# Side-chain requirements for an antibody Fv against the MPN domain of CV_3079

The target is the MPN domain of the UPF0758 protein CV_3079 from Chromobacterium violaceum.

Target sequence: ALSSPQQVRDYLRLSIGRREVETFVVIFLSAQNRLIEVEEVFKGTLTETRVYPREVLRRALRHNAAALIIAHNHPSGVSEPSSADRVLTDTLKRALELVDIRLLDHFVVTGGHAESFAERGWL

Starting Fv, numbered sequentially along each chain: VH: EVQLVESGGGLVQPGGSLRLSCAASGFTFSSYQMHWVRQAPGKGLEWVSAIGRSGIDTYYADSVKGRFTISRDNSKNTLYLQMNSLRAEDTAVYYCARLLYSKEKLLIGFDVWGQGTLVTVSS VL: DIQMTQSPSSLSASVGDRVTITCQASQDIYSSLNWYQQKPGKAPKLLIYDASNLYTGVPSRFSGSGSGTDFTFTISSLQPEDIATYYCQQILILPITFGQGTKVEIK

In silico complex, binder last:
Amino acid sequence: ALSSPQQVRDYLRLSIGRREVETFVVIFLSAQNRLIEVEEVFKGTLTETRVYPREVLRRALRHNAAALIIAHNHPSGVSEPSSADRVLTDTLKRALELVDIRLLDHFVVTGGHAESFAERGWL
Amino acid sequence: EVQLVESGGGLVQPGGSLRLSCAASGFTFSSYQMHWVRQAPGKGLEWVSAIGRSGIDTYYADSVKGRFTISRDNSKNTLYLQMNSLRAEDTAVYYCARLLYSKEKLLIGFDVWGQGTLVTVSS
Amino acid sequence: DIQMTQSPSSLSASVGDRVTITCQASQDIYSSLNWYQQKPGKAPKLLIYDASNLYTGVPSRFSGSGSGTDFTFTISSLQPEDIATYYCQQILILPITFGQGTKVEIK
Repeated sequence: ALSSPQQVRDYLRLSIGRREVETFVVIFLSAQNRLIEVEEVFKGTLTETRVYPREVLRRALRHNAAALIIAHNHPSGVSEPSSADRVLTDTLKRALELVDIRLLDHFVVTGGHAESFAERGWL
Repeated sequence: EVQLVESGGGLVQPGGSLRLSCAASGFTFSSYQMHWVRQAPGKGLEWVSAIGRSGIDTYYADSVKGRFTISRDNSKNTLYLQMNSLRAEDTAVYYCARLLYSKEKLLIGFDVWGQGTLVTVSS
Repeated sequence: DIQMTQSPSSLSASVGDRVTITCQASQDIYSSLNWYQQKPGKAPKLLIYDASNLYTGVPSRFSGSGSGTDFTFTISSLQPEDIATYYCQQILILPITFGQGTKVEIK
């Protein structure tokens, strides 16, 4: 199970951190923060891949999730979040709040690092 | 059958306080997120606040944040809005509304509204 | 926050006329747009959700279309009971925001 922030980071780095295409992943959690499911929701660059807030919401409702963690990789190897990443994150947070689902974190990952929005105080 | 009934409105001086109630009947109240929406005389609709099904998560419009507190008592099928530090611009009819959504149709909207209760803030 | 702009602010039409109201969002809201009807002294009533879906029990003369930032609400044949103010609403993100309203009257 993914029971700590470091376990989440390690999982994400190993699963998507070295991919050559940007991959957007959602981790669905119960009200007790237990893992329900992990899904790859989108592939492609975030500017070319349309991350649809309504699709994320639909999947969250289908899983009866109480909370989410989202993540994507930067094939460039640079783990610094972009301004587009921040806008997307804020949009998703506000959309999830409409259905009473918490967005716990957003990780930007590379093979060597996972950068947390929550640790930056952005969530 | 399915019904929401607001109460507790009235005339209050600036700086005063007022507590609104919304009594629900004809449906399983604890299964729905609840909202307050207000309408100043002769003006449009303004969203005020929302509360999740369990009463734990609450959300507020910037114009009322820090002054208003939304709460609910699921055992009494009642939604509340505690309004403190009232201002003239808070003068409005206050509606409670339930939010309807489903896995299949995503977010639908405010399908049931009360008839409203008038709050007048005037010296 | 997402600003919703309705047009026109008011209109007068004859019974049987086709009535069109537009709504523009300040940013892409996909199809997360609802339409409400509010008669004088009454609470709003949901007519259209998700831009184009007719809510249960709503007469078929009401319809909606659009996506992205530009949306249209249509009454195909205006009836006397349709005298009301109509509001669009974005329901993509908090805070939920409404258009300013369009008052519809009979000539």

Every structure and binding outcome described here comes from prediction, and none has been measured.

## Contacts with target Pro53, Asp100 and Leu61

The first trial makes the swap VL p.Leu92Tyr in CDR-L3, where the leucine rests against Pro53 in a target helix. The variant is thought to be far less able to bind than the reference, meaning the best design so far, which here is the starting Fv. No reliable bound arrangement emerges, so the cause can only be inferred. Tyrosine's polar hydroxyl may be hard to accommodate at this nonpolar contact.

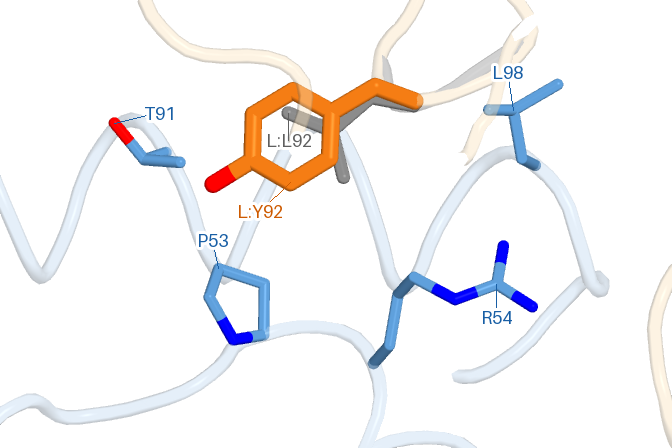
VL p.Leu92Tyr is overlaid on the reference pose near target Pro53, Arg54, Thr91 and Leu98, with the old side chain gray, the new one orange and target residues blue. Throughout, dashed lines are the polar contacts of just the one model drawn; some don't hold up in repeat predictions, and the text doesn't count them.

The second trial, VH p.Tyr59Phe, alters a CDR-H2 tyrosine that lies against the target's Glu97 and hydrogen-bonds to its loop residue Asp100. With this swap, the binder likely ranks far below the reference. The model cannot place it with confidence. Phenylalanine lacks only the hydroxyl, which points to the hydrogen bond as the important loss.

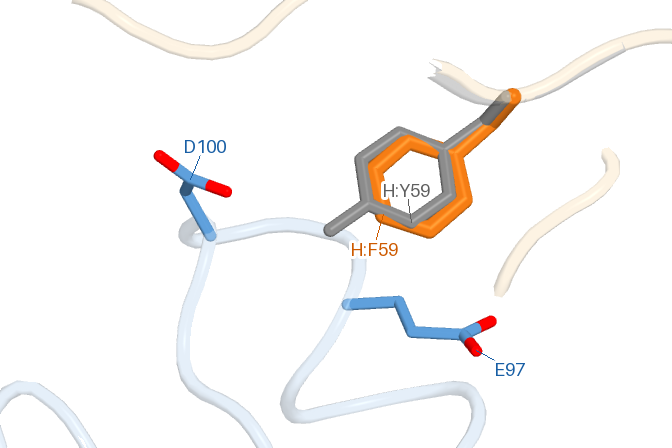
VH p.Tyr59Phe is overlaid on the reference pose beside target Glu97 and Asp100.

VH p.Tyr59Leu replaces the same partner of target Glu97 and Asp100 with an aliphatic residue. Predicted binding comes out much weaker than for the reference, and the docking is again uncertain. Leucine has neither ring nor hydroxyl, and hydrophobicity alone appears insufficient beside these two acidic residues.

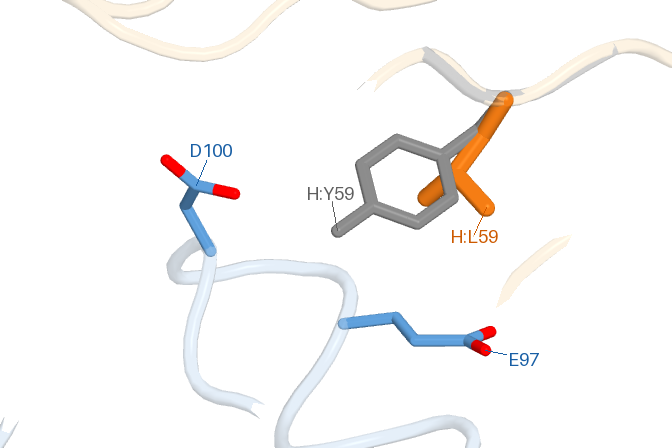
VH p.Tyr59Leu is shown on the reference pose with target Glu97 and Asp100.

In CDR-H3, VH p.Tyr101Arg changes a residue that packs against the target's helical Leu61. Relative to the reference, the variant probably binds far worse. It has no well-defined position on the target. A flexible, charged side chain is presumably a poor substitute for an aromatic face over leucine, particularly on a helix that already carries several arginines.

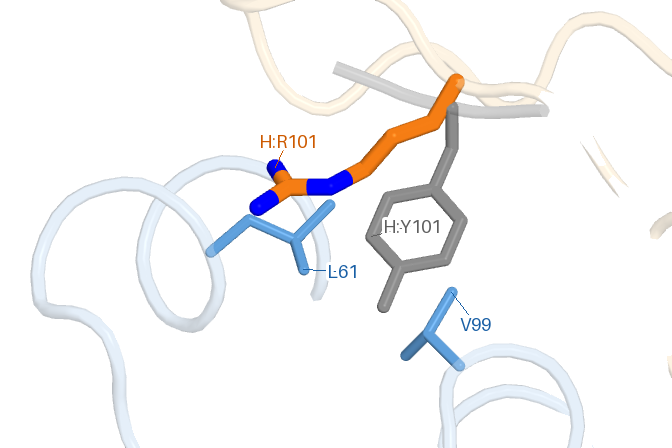
VH p.Tyr101Arg is laid onto the reference pose near target Leu61 and Val99.

## The VL loops and VH position 59

VL p.Ile93Gly removes a CDR-L3 side chain that sits against Arg94 and Ala95 in a target helix. The swap is thought to leave the binder much less able to bind. No dependable complex is predicted. Glycine gives up the packing surface and makes the backbone more flexible, which could also disturb the adjacent backbone hydrogen bond between VL Leu94 and target Arg94.

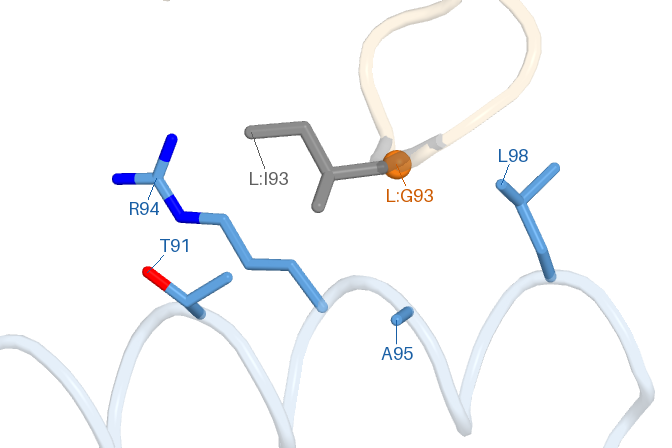
VL p.Ile93Gly is overlaid on the reference pose with target Thr91, Arg94, Ala95 and Leu98.

The next trial, VL p.Tyr30Leu, concerns a CDR-L1 ring that contacts the target's Tyr52 and Pro53, where a loop meets a helix. With leucine here, the binder likely ranks far below the reference. Its placement is unresolved. Aromatic rings pack well against proline and against each other, and a smaller, branched side chain may fail to cover both partners.

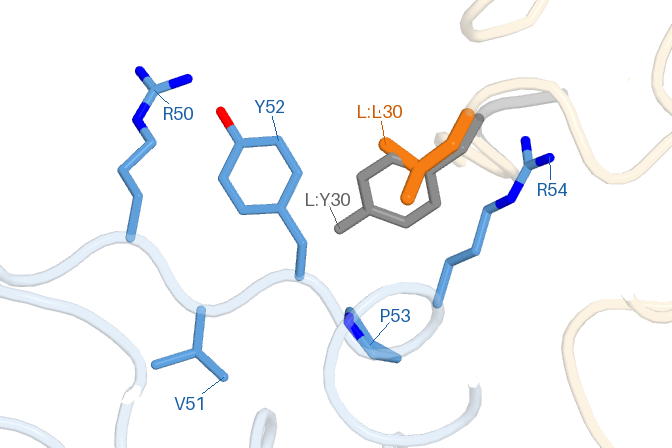
VL p.Tyr30Leu is shown with target Arg50, Val51, Tyr52, Pro53 and Arg54.

VH p.Tyr59Glu returns to the tyrosine that meets target Glu97 and Asp100. Computed binding comes out far weaker than for the reference, with no trustworthy pose. Glutamate is polar, but its carboxylate cannot normally donate a hydrogen bond and would probably repel both acids. All three replacements at this position lack the hydroxyl donor, which may be their common defect.

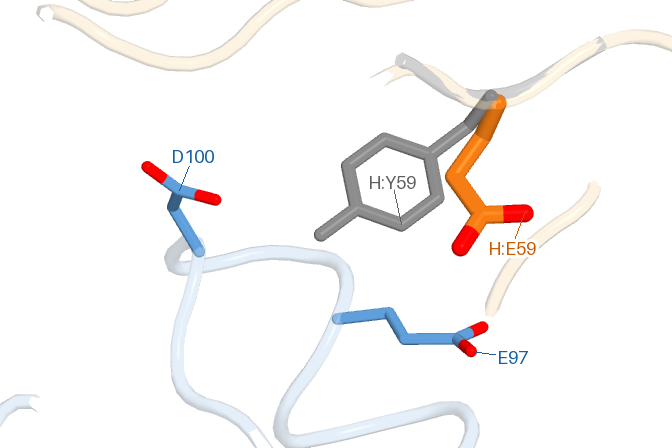
VH p.Tyr59Glu is laid onto the reference pose next to target Glu97 and Asp100.

## The surface from target Leu61 to Asp100

VH p.Lys103Gln neutralizes a CDR-H3 lysine that leans on target Leu61. Relative to the reference, the variant probably binds about the same, and the swap is not retained. The glutamine makes no lasting contact with the target, suggesting that neither the lysine's charge nor its packing contributes much.

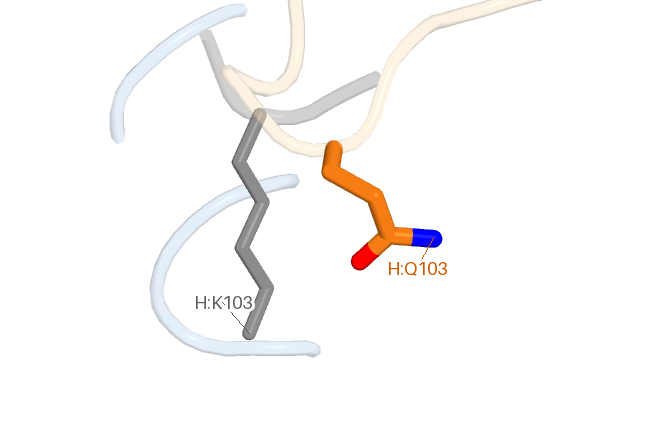
VH p.Lys103Gln is shown with the reference laid onto the variant's pose and no target residue close enough to draw.

In CDR-H1, VH p.Gln33Arg replaces a glutamine that hydrogen-bonds to the backbone of target Val99 and packs against Val99 and Asp100. This variant is thought to be better able to bind, and it becomes the reference. The arginine keeps those contacts and adds a salt bridge to Asp100, while VH Arg53 forms another to the same aspartate. The gain plausibly comes from complementing that negative charge while preserving the backbone hydrogen bond.

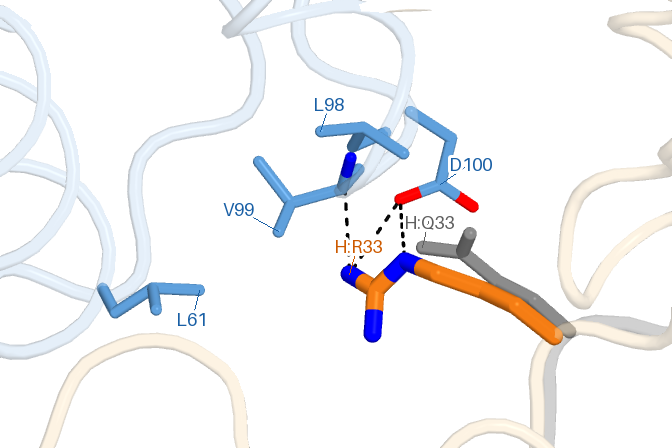
VH p.Gln33Arg is shown with target Leu61, Leu98, Val99 and Asp100.

VL p.Ile96Tyr enlarges a CDR-L3 residue that packs against the target's helical Leu98. With this swap, the binder likely ranks far below the new reference. The prediction settles on no convincing complex. Several binder side chains gather around Leu98, so there may be little room for a long ring with a polar tip.

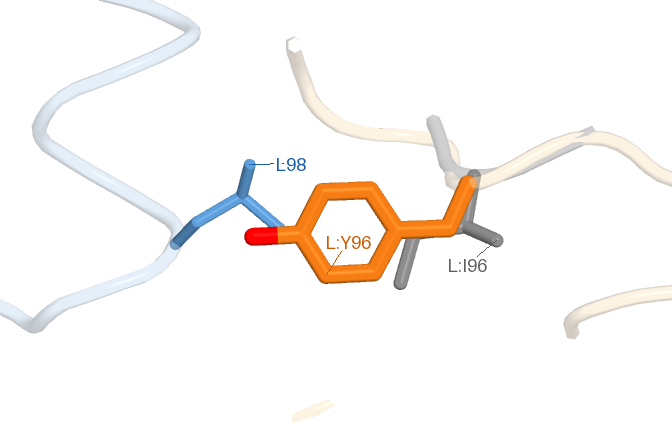
VL p.Ile96Tyr is overlaid on the reference pose beside target Leu98.

## The CDR-H3 loop

VH p.Ser102Gly alters a serine that only grazes target Leu61. Predicted binding comes out weaker than for the reference. The glycine has no consistent target contact, VH Lys105 comes to rest on target Arg62, and the salt bridge from VH Arg53 to target Asp100 disappears. So marginal a direct contact hardly explains the decline, and a looser or shifted loop may be responsible.

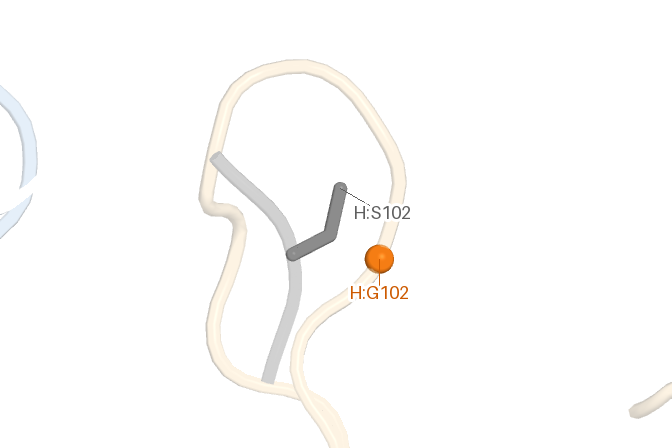
VH p.Ser102Gly is shown with no target residue near enough to be drawn.

VH p.Leu106Gln changes a leucine that, in the starting complex, lies along Arg54, Leu57 and Arg58 of one target helix. Relative to the reference, the variant probably binds much worse. It cannot be docked reliably. Leu57 and the aliphatic stems of the arginines offer a nonpolar surface that an amide would likely cover poorly.

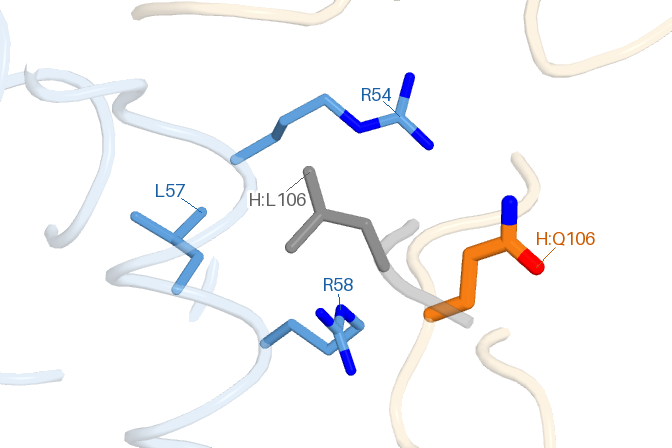
VH p.Leu106Gln is laid onto the reference pose with target Arg54, Leu57 and Arg58.

VH p.Ile108Leu exchanges one isomer for another at a position with no persistent target contact. The swap is thought to leave the binder better able to bind, and it joins VH Arg33 in the reference. The leucine now reaches target Arg54. Nearby, VL Ile91 gains packing against target Leu98 as VH Leu107 loses it. Moving the branch point one carbon outward may let the side chain fit the target more closely.

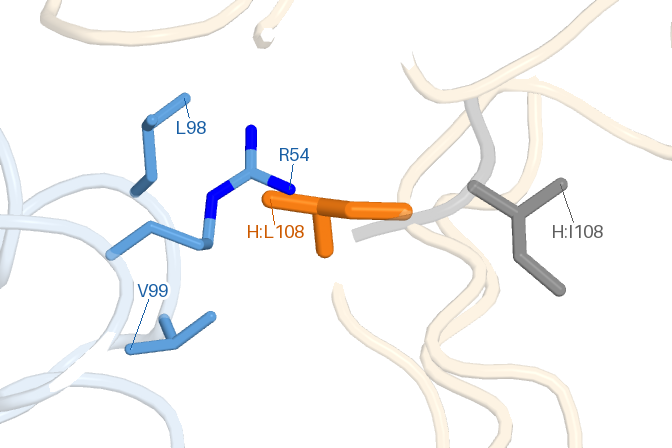
VH p.Ile108Leu is shown with target Arg54, Leu98 and Val99.

## The Asp100 loop and the Pro53 contact

VH p.Asp57Tyr replaces a CDR-H2 aspartate that sits close to the like-charged target Asp100. With tyrosine here, the binder likely ranks above the reference, and the swap is carried forward. The ring packs against target Arg102. VH Tyr59 packs on Asp100 and regains its hydrogen bond to it, and VL Tyr30 bonds to the backbone of target Glu48.

At the same time, VH Arg33 and VH Arg53 lose their salt bridges to target Asp100, and Arg33 no longer packs against it. Relief of charge repulsion and the new ring contact probably outweigh these losses, although the trial cannot separate the two effects.

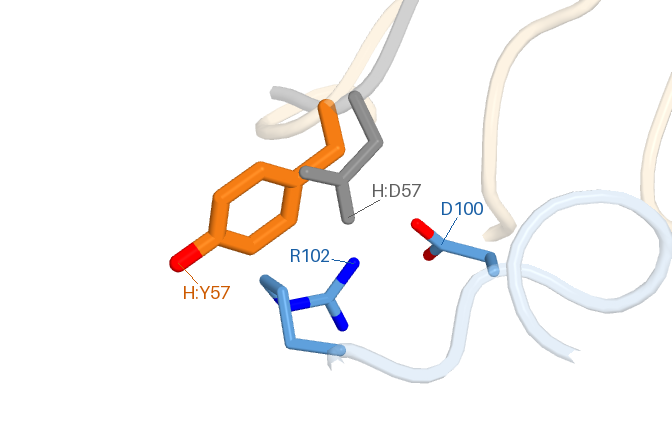
VH p.Asp57Tyr is shown with target Asp100 and Arg102.

VL p.Leu92Phe revisits the leucine on target Pro53. Modelled binding comes out about equal to that of the reference, which stays unchanged. The phenylalanine keeps the Pro53 contact and also reaches target Thr91. Target Arg54 gains packing from VH Leu106 and a salt bridge from VL Asp50, but loses VH Leu108. A ring thus seems tolerable here, which implicates the hydroxyl in the earlier tyrosine result, though that swap was made on a different reference.

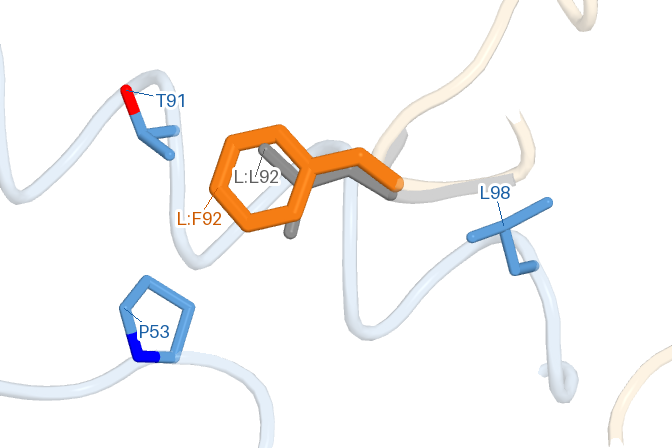
VL p.Leu92Phe is shown with target Pro53, Thr91 and Leu98.

## The assembled interface

The best design overall carries VH p.Gln33Arg + p.Asp57Tyr + p.Ile108Leu. It is predicted to bind far better than the starting Fv, and its interface is modelled with confidence.

Final sequence: VH: EVQLVESGGGLVQPGGSLRLSCAASGFTFSSYRMHWVRQAPGKGLEWVSAIGRSGIYTYYADSVKGRFTISRDNSKNTLYLQMNSLRAEDTAVYYCARLLYSKEKLLLGFDVWGQGTLVTVSS VL: DIQMTQSPSSLSASVGDRVTITCQASQDIYSSLNWYQQKPGKAPKLLIYDASNLYTGVPSRFSGSGSGTDFTFTISSLQPEDIATYYCQQILILPITFGQGTKVEIK

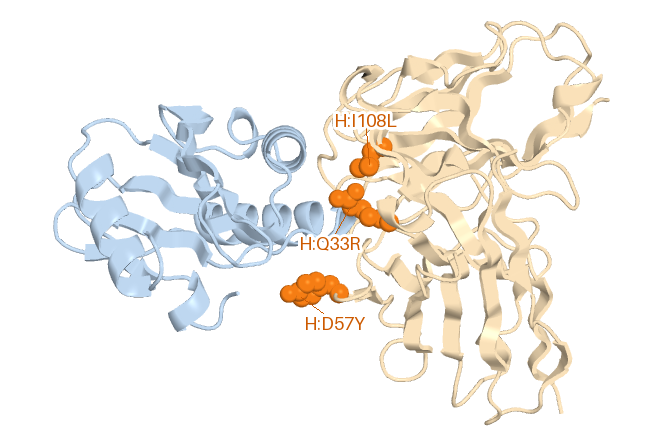
The final complex is shown with the target pale blue, the binder pale orange and the side chains that differ from the start as orange spheres.

## What the target asks of a binder

The predictions favor nonpolar packing across the target's helices. Target Leu98 is met by VL Ile91, VL Leu94 and VH Leu108, the last of which also touches target Arg54. VL Ile93 covers target Thr91, Arg94 and Ala95, while VL Leu94 and VL Asp1 hold Arg94 through a backbone hydrogen bond and a salt bridge, respectively. Tyrosine is preferred at VL 30, over target Tyr52 and Pro53, and at VH 101, over target Leu61. VL 92 accepts leucine or phenylalanine.

Around target Asp100, the predictions favor hydrogen-bond donors and the absence of negative charge. VH 59 needs its tyrosine hydroxyl, VH 57 does better with a tyrosine against target Arg102, and VH 33 suits an arginine, which bonds to the backbone of target Val99.

The swaps to avoid are acids at VH 57 or 59, glycine at VL 93 or VH 102, tyrosine at VL 92 or 96, and polar replacements such as arginine at VH 101 or glutamine at VH 106. Among the positions tried, VH 103 alone gives up a target contact at no predicted cost.